# Fitting a minibinder to an MPN domain-containing protein

A binder for this site on a Bacillaceae MPN domain-containing protein faces a mixed surface. The target's helices display nonpolar leucine, methionine, valine and isoleucine side chains among charged lysines and arginines. The problem is to cover the greasy parts without leaving a charge cut off from both water and a partner.

Target sequence: MNQLSFVSERTDSSLVKESVERLYEVEGDVSNLNLSELLCLMIGTGTKKTSLQQMVNQILDMKREYGLKGLTVERVMTIEGFTKRKAEMFIAALELGRRVYNEKAESRYVIRSPKDAADFLEYLKDYNQEHFVALFLNTKNEVLLKKTIFKGSLNASIVHPREIFNEALMRSAASVIVAHNHPSGHSAPSREDIEVTKRLVKVGKIVGIEVLDHVIVAANDFTSIKEKGHV

Starting binder, 75 residues: MSGKSSFSVNLDESNGYIYTAVARGADGRVFTKTFRDEDDMQALLDIVLDVIEDNEDESEDDLVALIIDALEAAQ

Structure prediction before any mutation:
């Protein structure tokens, strides 16, 4: 008997909070949450007067007016339910995220060859299902970010270019390398692997973000789709 | 080649994180728009990607022209 609406007595935002928590448990990864769900998780609880969803909605309204970067402790405190301490914790979390996003390692990993990409992604060999990842590179071929795009059997209809190119443009990346593992232990590309690569290369040409390669990692070897001449 | 089309987005971090999207058509048209909100920039990218997906057989120059048409219509 899992009727959350029955327990909460009608359309209360506490039902939304419980649904988000259940969704997170099913997804198993915070990176799969949308912005509203992320805000619900981060703020945690509402008050007797102001539900969690109402607080989140007001943050989203402020985002539209000021952007997330324009939020301040003082602005957030205008929302019922945000004490000074809670607002300070919220703004501190945003600042921590900004610092993580802008973090520069003293020496970033540089990819000069498909082997460098395979070495960086060696951990993929340990997975028993396919993981499709994107590496976002600057003009020096330094890895700015690694993002997992999809887990599970790869095909062209599942890989969504907007997840890759939105991130690339937001990061001011110059280029992208995509990669995935073959749990079978054999790195030879499938027809689907080649088709996905061709689609991403085409989109990259239009949006000005070059897709340099698609690297397939397996237990014993790796394959560069570009070096094999498929793209 | 004269008339080469392009699309780009630049982020200016110096004062307030301003995104500027520029599309230049081979016909000389230029679309420019600035953003402070990532959601508004993502909405622009959705339009761009929809045009590309809907017009798979077009040349790059023709796709950029269609992108400019769609972006101007959405203003």
């Amino acid at each position: 008997m899992n009727q959350l609406s029955f327990v909460s007595e009608r359309t209360d935002s506490s039902l939304v909070k419980e649904s988000v928590e259940r969704l997170y448990e099913v997804e198993g990864d915070v990176s799969n949450l949308n912005l509203s769900e992320l805000l619900c998780l981060m703020i945690g609880t509402g008050t007797k007067k102001t539900s969690l969803q109402q607080m989140v909605n007001q943050i989203l309204d402020m985002k539209r007016e000021y952007g997330l970067k324009g939020l301040t402790v003082e602005r957030v405190m205008t929302i019922e339910g945000f004490t000074k301490r809670k607002a300070e914790m919220f703004i501190a979390a945003l600042e921590l995220g900004r610092r993580v996003y802008n973090e520069k390692a003293e020496s970033r990993y540089v990819i000069r060859s498909p082997k460098d990409a395979a070495d960086f992604l060696e951990y993929l060999k340990d997975y028993n299902q396919e993981h499709f990842v994107a590496l976002f590179l600057n003009t020096k071929n330094e890895v700015l970010l690694k993002k997992t795009i999809f887990k599970g059997s790869l095909n062209a209809s599942i890989v969504h270019p907007r997840e890759i190119f939105n991130e690339a443009l937001m990061r001011s990346a110059a280029s992208v390398i995509v990669a995935h593992n073959h749990p079978s232990g054999h790195s030879a590309p499938s027809r689907e692997d080649i088709e996905v690569t061709k689609r991403l290369v085409k989109v990259g040409k239009i949006v000005g973000i070059e897709v340099l390669d698609h690297v397939i990692v397996a237990a014993n070897d790796f394959t560069s789709i570009k070096e094999k001449g498929h793209v | 080649m004269s008339g080469k089309s392009s699309f780009s987005v630049n982020l200016d971090e110096s004062n307030g994180y301003i995104y500027t999207a520029v599309a230049r058509g081979a016909d000389g048209r230029v679309f420019t728009k600035t953003f402070r909100d990532e959601d508004d920039m993502q909405a622009l990218l959705d339009i761009v990607l929809d045009v590309i997906e809907d017009n798979e057989d077009e040349s790059e120059d023709d796709l950029v022209a269609l992108i400019i048409d769609a972006l101007e219509a959405a203003q």

All structures and binding changes here are computed predictions, not measurements. Each candidate is made from, and compared with, the best design so far, called the template.

## I52R

Q: With I52R, would you expect a stronger or weaker binder?

A: Much weaker, by prediction. In the binder's first helix, I52 rests against target V203 and I206. The arginine version cannot be placed reliably on the target, plausibly because a charge suits that nonpolar patch poorly. The starting design remains the template.

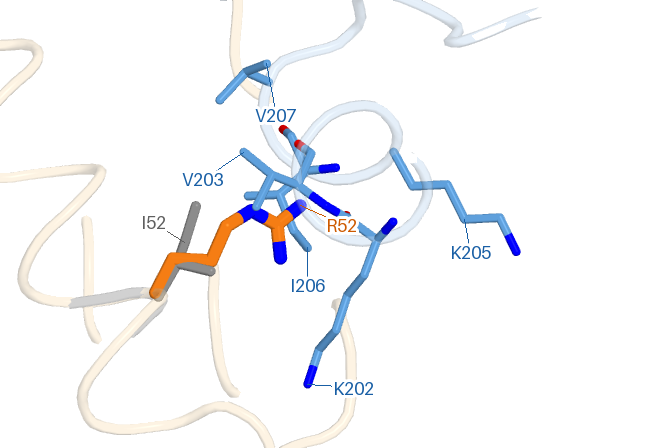
I52R laid onto the template's pose, with the old side chain gray, the new one orange and target residues, including V203 and I206, blue. The close-ups each come from a single predicted structure, whose polar contacts are dashed; the text goes by what most predictions agree on, which may be fewer bonds.

## Q42I + I52L + E60D

Q: True or false: Q42I + I52L + E60D weakens predicted binding.

A: True. I42 only grazes the target, L52 still meets target V203 and I206, and D60 forms a salt bridge to target K205. However, binder F7, V9 and L63 lose their nonpolar contacts, which may outweigh the new bridge. No single mutation can be blamed.

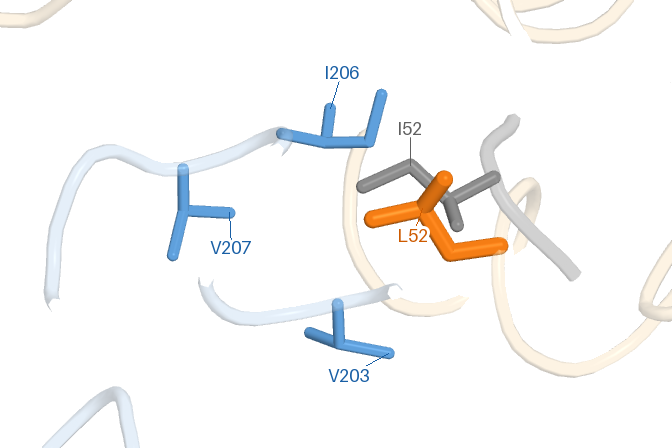
I52L beside target V203, I206 and V207.

## D46E

Q: Could you say whether D46E is favorable for binding?

A: It is predicted to be neutral. The longer acid gives up the first-helix salt bridge between D46 and target R162. Binder D50 also pairs with that arginine, which may cushion the loss. The template keeps D46.

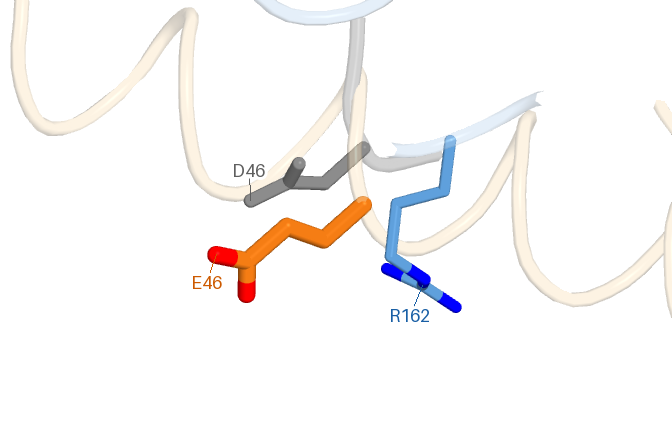
D46E beside target R162.

## Y19F + I52F + E60Q

Q: Would Y19F + I52F + E60Q give a stronger or weaker binder?

A: Weaker, as modelled. The larger F52 extends its reach to target R199 and K202, but the binder shifts and its V9 leaves target L169. Q60 loses the glutamate's packing against target K205 and I206, and F19 has no lasting contact. The ring's gains may come at the expense of fit elsewhere.

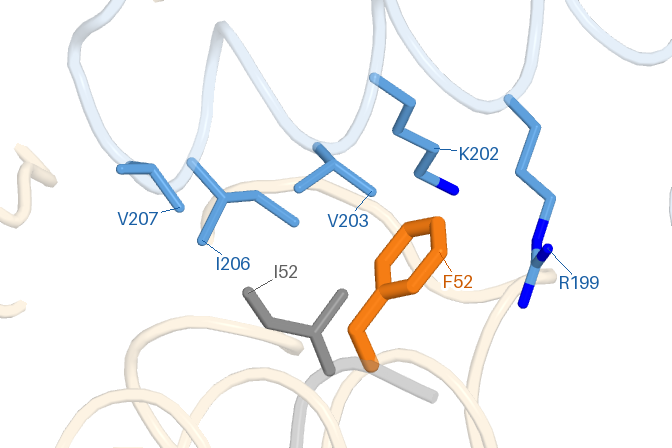
I52F among target R199, K202, V203 and I206.

## E60W

Q: True or false: E60W lowers predicted affinity.

A: True, by a wide margin. E60, in the binder's second helix, lies against target K205 and I206, whereas tryptophan yields no dependable bound arrangement. A bulky neutral ring may fit poorly where an acid sits beside a lysine.

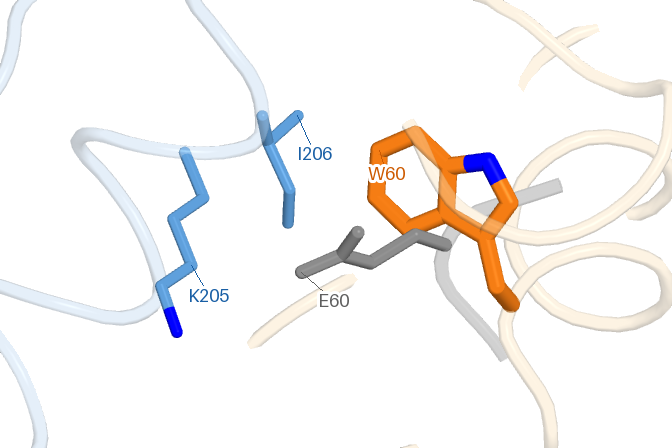
E60W near target K205 and I206.

## F7L

Q: Is F7L a favorable change?

A: No, predicted binding falls. Both side chains reach from the binder's first strand to target V207, so the contact partners do not explain the difference. The broader aromatic ring may simply cover the valine better.

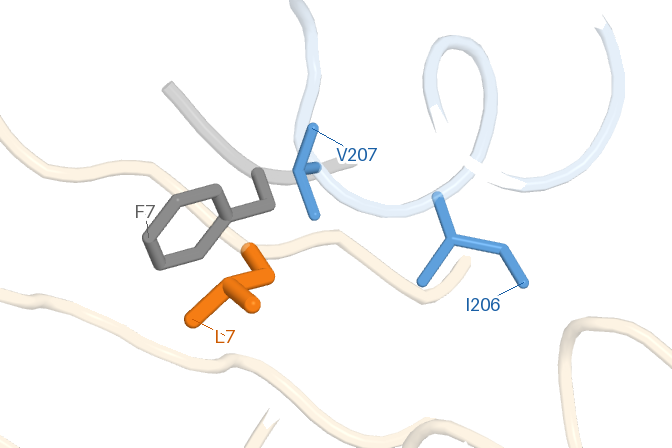
F7L beside target I206 and V207.

## F7R + E56L + L63F

Q: If the binder carries F7R + E56L + L63F, is it stronger or weaker?

A: Weaker, in the prediction. The binder sits differently, with L56 against target R199, K202 and V203, and F63 still on target I206. R7 abandons the phenylalanine's contact with target V207, consistent with a preference for a nonpolar residue there, though its effect is not isolated.

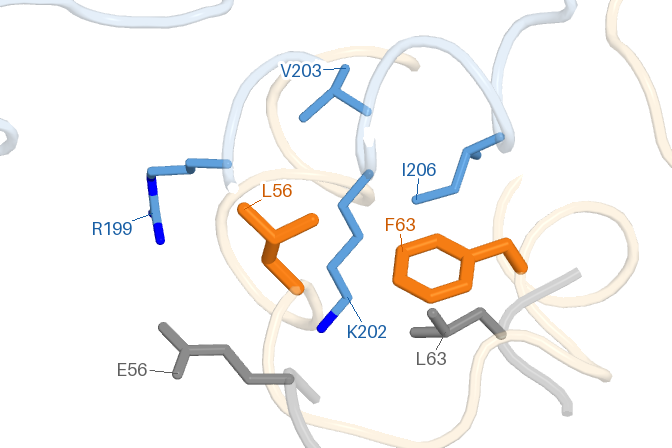
E56L and L63F with target R199, K202, V203 and I206.

## E38L

Q: True or false: E38L is expected to weaken binding.

A: True. Binder E38, in the first helix, leans on target M170, and so does leucine. A greasy side chain might seem the natural partner for methionine, and the contacts leave this loss unexplained.

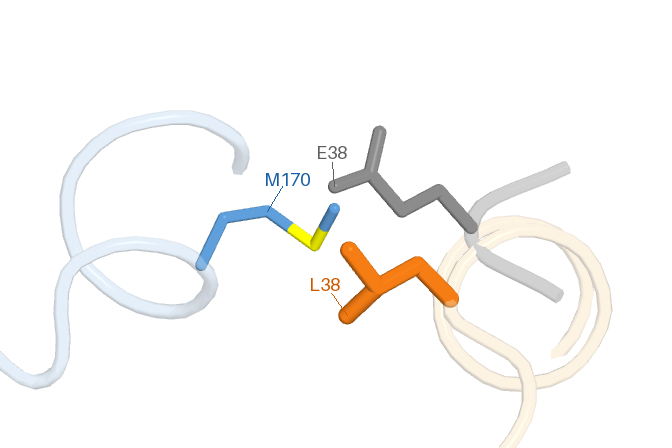
E38L beside target M170.

## E38F

Q: Would you say E38F helps binding?

A: No, the computed effect is unfavorable. The ring keeps the contact with target M170 and binder E60 gains a salt bridge to target K205, but binder V9 comes off target L169. As with leucine, extra hydrophobicity here brings no benefit.

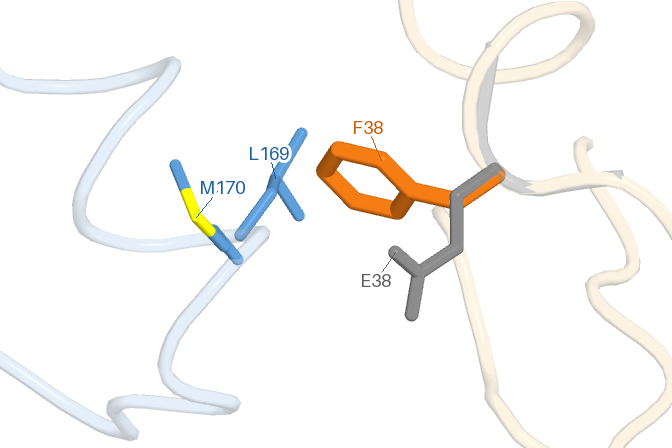
E38F near target L169 and M170, with the old binder laid onto the new pose.

## E38D + D39N + D57P

Q: Does E38D + D39N + D57P make a stronger or weaker binder?

A: A weaker one is predicted. D38 still touches target M170, but neutral N39 loses the salt bridge to target K63. The pose shifts, and binder E56, next to the new proline, loses its backbone hydrogen bond to target K202. Either loss could contribute.

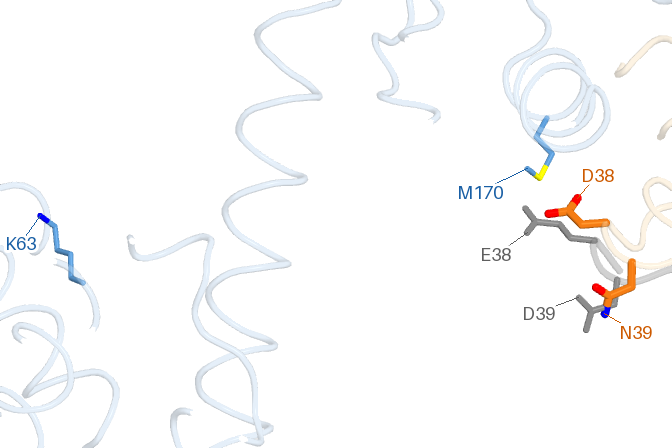
E38D and D39N with target K63 and M170.

## Q42R

Q: True or false: Q42R weakens the binder.

A: False; predicted binding is much stronger. Q42 merely brushes target M170, whereas arginine reaches from the first helix to form a salt bridge with target E163. The binder resettles: its Y19 hydrogen-bonds to the backbone of target M170, its E38 hydrogen-bonds to target N166, and its M41 replaces L45 against target L169. The gain may reflect both the charge pairing and the new seating. This candidate becomes the template.

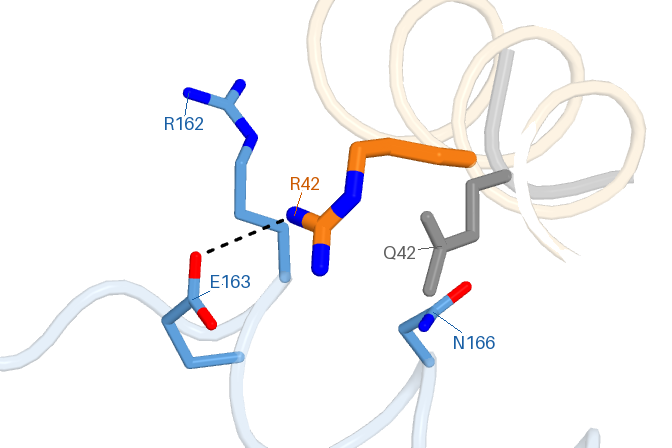
Q42R near target R162, E163 and N166, with the old binder laid onto the new pose.

## Y17P + Y19W + L49M

Q: Could you say whether Y17P + Y19W + L49M is favorable?

A: Yes, predicted binding improves. P17 meets target K69, where the template's tyrosine has no stable contact. W19 retains the packing and backbone hydrogen bond at target M170. M49 stays on target R162 while trading P161 and V203 for F165.

The pose shifts, bringing binder L11, E13 and D37 to target R171, K69 and R64, respectively. Binder R42 switches from target E163 to E167, and the hydrogen bond from binder E38 to target N166 disappears. Credit belongs to the combination, which joins Q42R in the template.

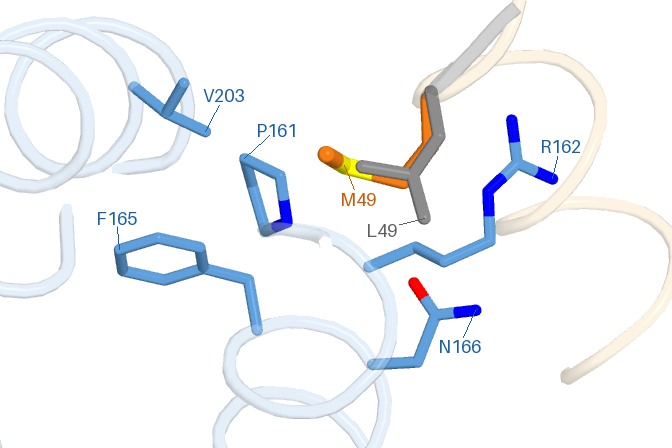
L49M near target P161, R162, F165 and V203, with the old binder laid onto the new pose.

## V9Y

Q: With V9Y, would you call the binder stronger or weaker?

A: Far weaker, as computed. Tyrosine still touches target L169, but binder L11 leaves target R171, W19 loses its hydrogen bond and R42 loses its salt bridge. A large ring on the first strand seems to disturb the surrounding fit.

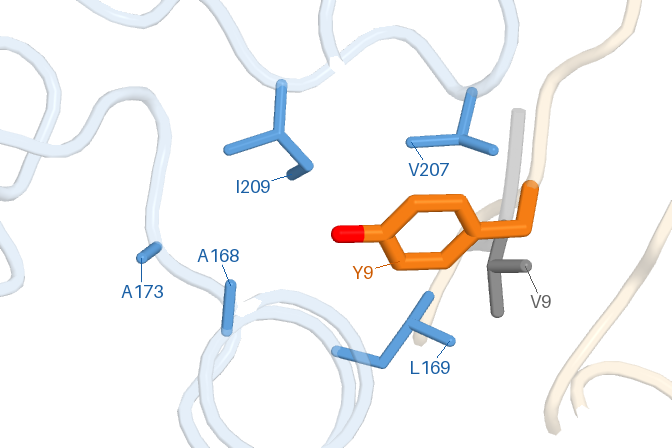
V9Y among target A168, L169, A173 and V207.

## V9K + L11G + I67E

Q: True or false: V9K + L11G + I67E reduces predicted affinity.

A: True, sharply, and no convincing complex emerges. In the template, V9 covers target L169, L11 lies along target R171 and I67 skims target I206. Adding charges near nonpolar residues and removing the leucine side chain could each do harm.

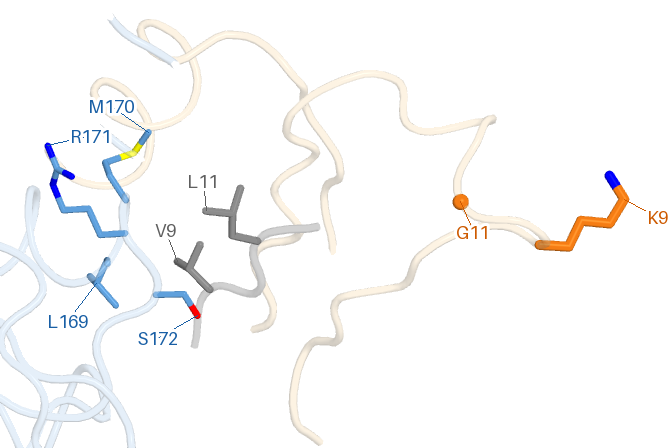
V9K and L11G laid onto the template's pose, near target L169 and R171.

## F7W + V9H + D37Q

Q: Is F7W + V9H + D37Q good for binding?

A: No, it is predicted to be very unfavorable. W7 hydrogen-bonds to the backbone of target V207, and H9 to target S172. But Q37 loses the salt bridge to target K63, and the shifted binder lets go of target K69 and R171. The new hydrogen bonds apparently cannot compensate.

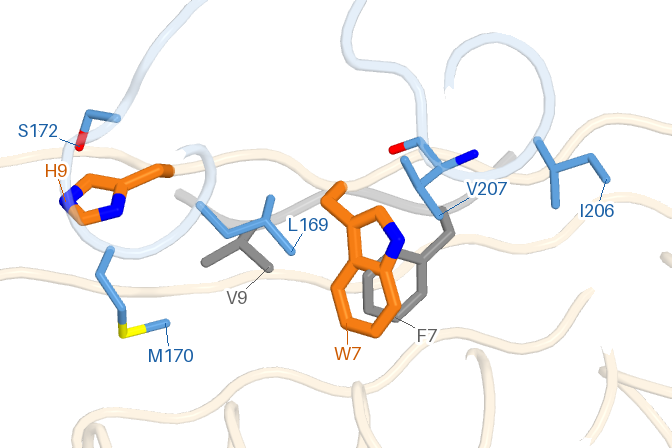
F7W and V9H with target L169, S172 and V207.

## W19N + R42Y + L45N

Q: Would W19N + R42Y + L45N strengthen or weaken binding?

A: It greatly weakens modelled binding. N19 loses tryptophan's hold on target M170, and Y42 cannot form a salt bridge with target E167. N45 hydrogen-bonds to target N166 but no longer covers M170. Reduced nonpolar coverage and the lost charge pair are both plausible causes.

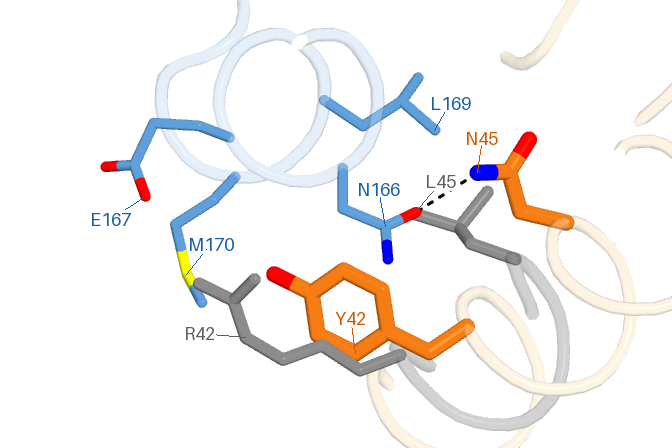
L45N and R42Y with target N166, E167, L169 and M170.

## L45Q + E56D + I67Y

Q: True or false: L45Q + E56D + I67Y gives a weaker binder.

A: True, by prediction. Q45 and Y67 add hydrogen bonds to the target backbone at N166 and I206. However, the shorter D56 loses the salt bridge to target R199, and the binder's loops release target K69 and R64. Polar groups must shed water to bond, so the additions may be worth little.

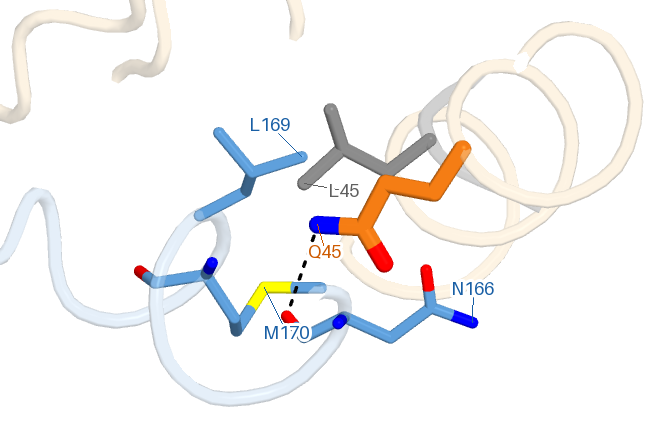
L45Q beside target N166, L169 and M170.

## E38P + R42Q + I52V

Q: Could you say whether E38P + R42Q + I52V is favorable?

A: It is neutral, with predicted binding about unchanged. P38 scarcely reaches target M170, Q42 loses the bridge to target E167, and V52 keeps target V203 but not I206. New contacts from binder F7 to target L169 and from binder V9 to target S172 may compensate. Arginine at 42 thus appears dispensable in this combination, but the template stays as it is.

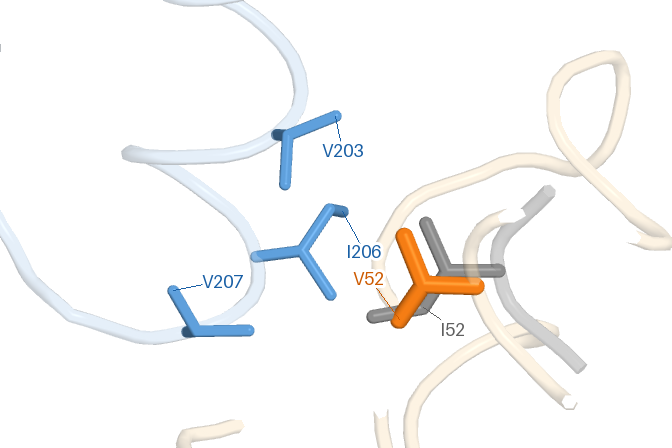
I52V beside target V203, I206 and V207.

## What the target wants

The best design carries Y17P + Y19W + Q42R + L49M. It is predicted to bind far better than the start, with a confidently modelled interface.

Final sequence: MSGKSSFSVNLDESNGPIWTAVARGADGRVFTKTFRDEDDMRALLDIVMDVIEDNEDESEDDLVALIIDALEAAQ

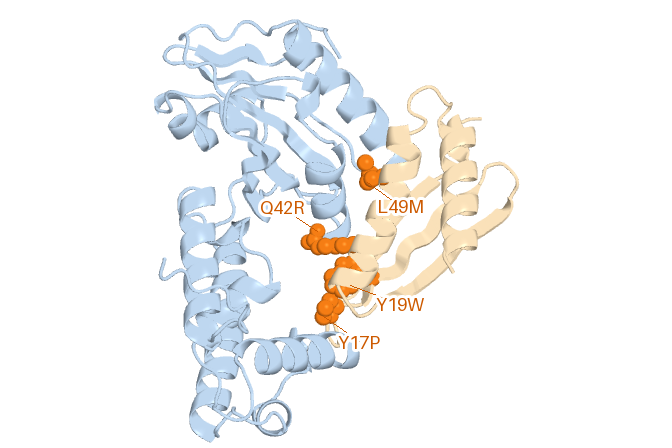
The final complex, with the target pale blue, the binder pale orange and side chains that differ from the start as orange spheres.

The predictions favor a nonpolar center with well-matched sizes: binder F7 on target V207, compact V9 on target L169, L45 across target L169 and M170, and I52 and L63 against target I206. Binder W19 both covers target M170 and bonds to its backbone, though its benefit is seen only together with P17 and M49.

Around this center they favor complementary charges. Binder D37 and D39 pair with target K63, binder E13 with target K69, binder D46, D50 and E53 with target R162, and binder E56 with target R199. Arginine at binder position 42, facing target E163 or E167, gives the only gain traceable to one mutation, although its value appears to depend on context.

The predictions argue against arginine at binder position 52, tyrosine at 9, tryptophan at 60, leucine at 7, and leucine or phenylalanine at 38. They also disfavor adding hydrogen bonds at the cost of established packing and salt bridges.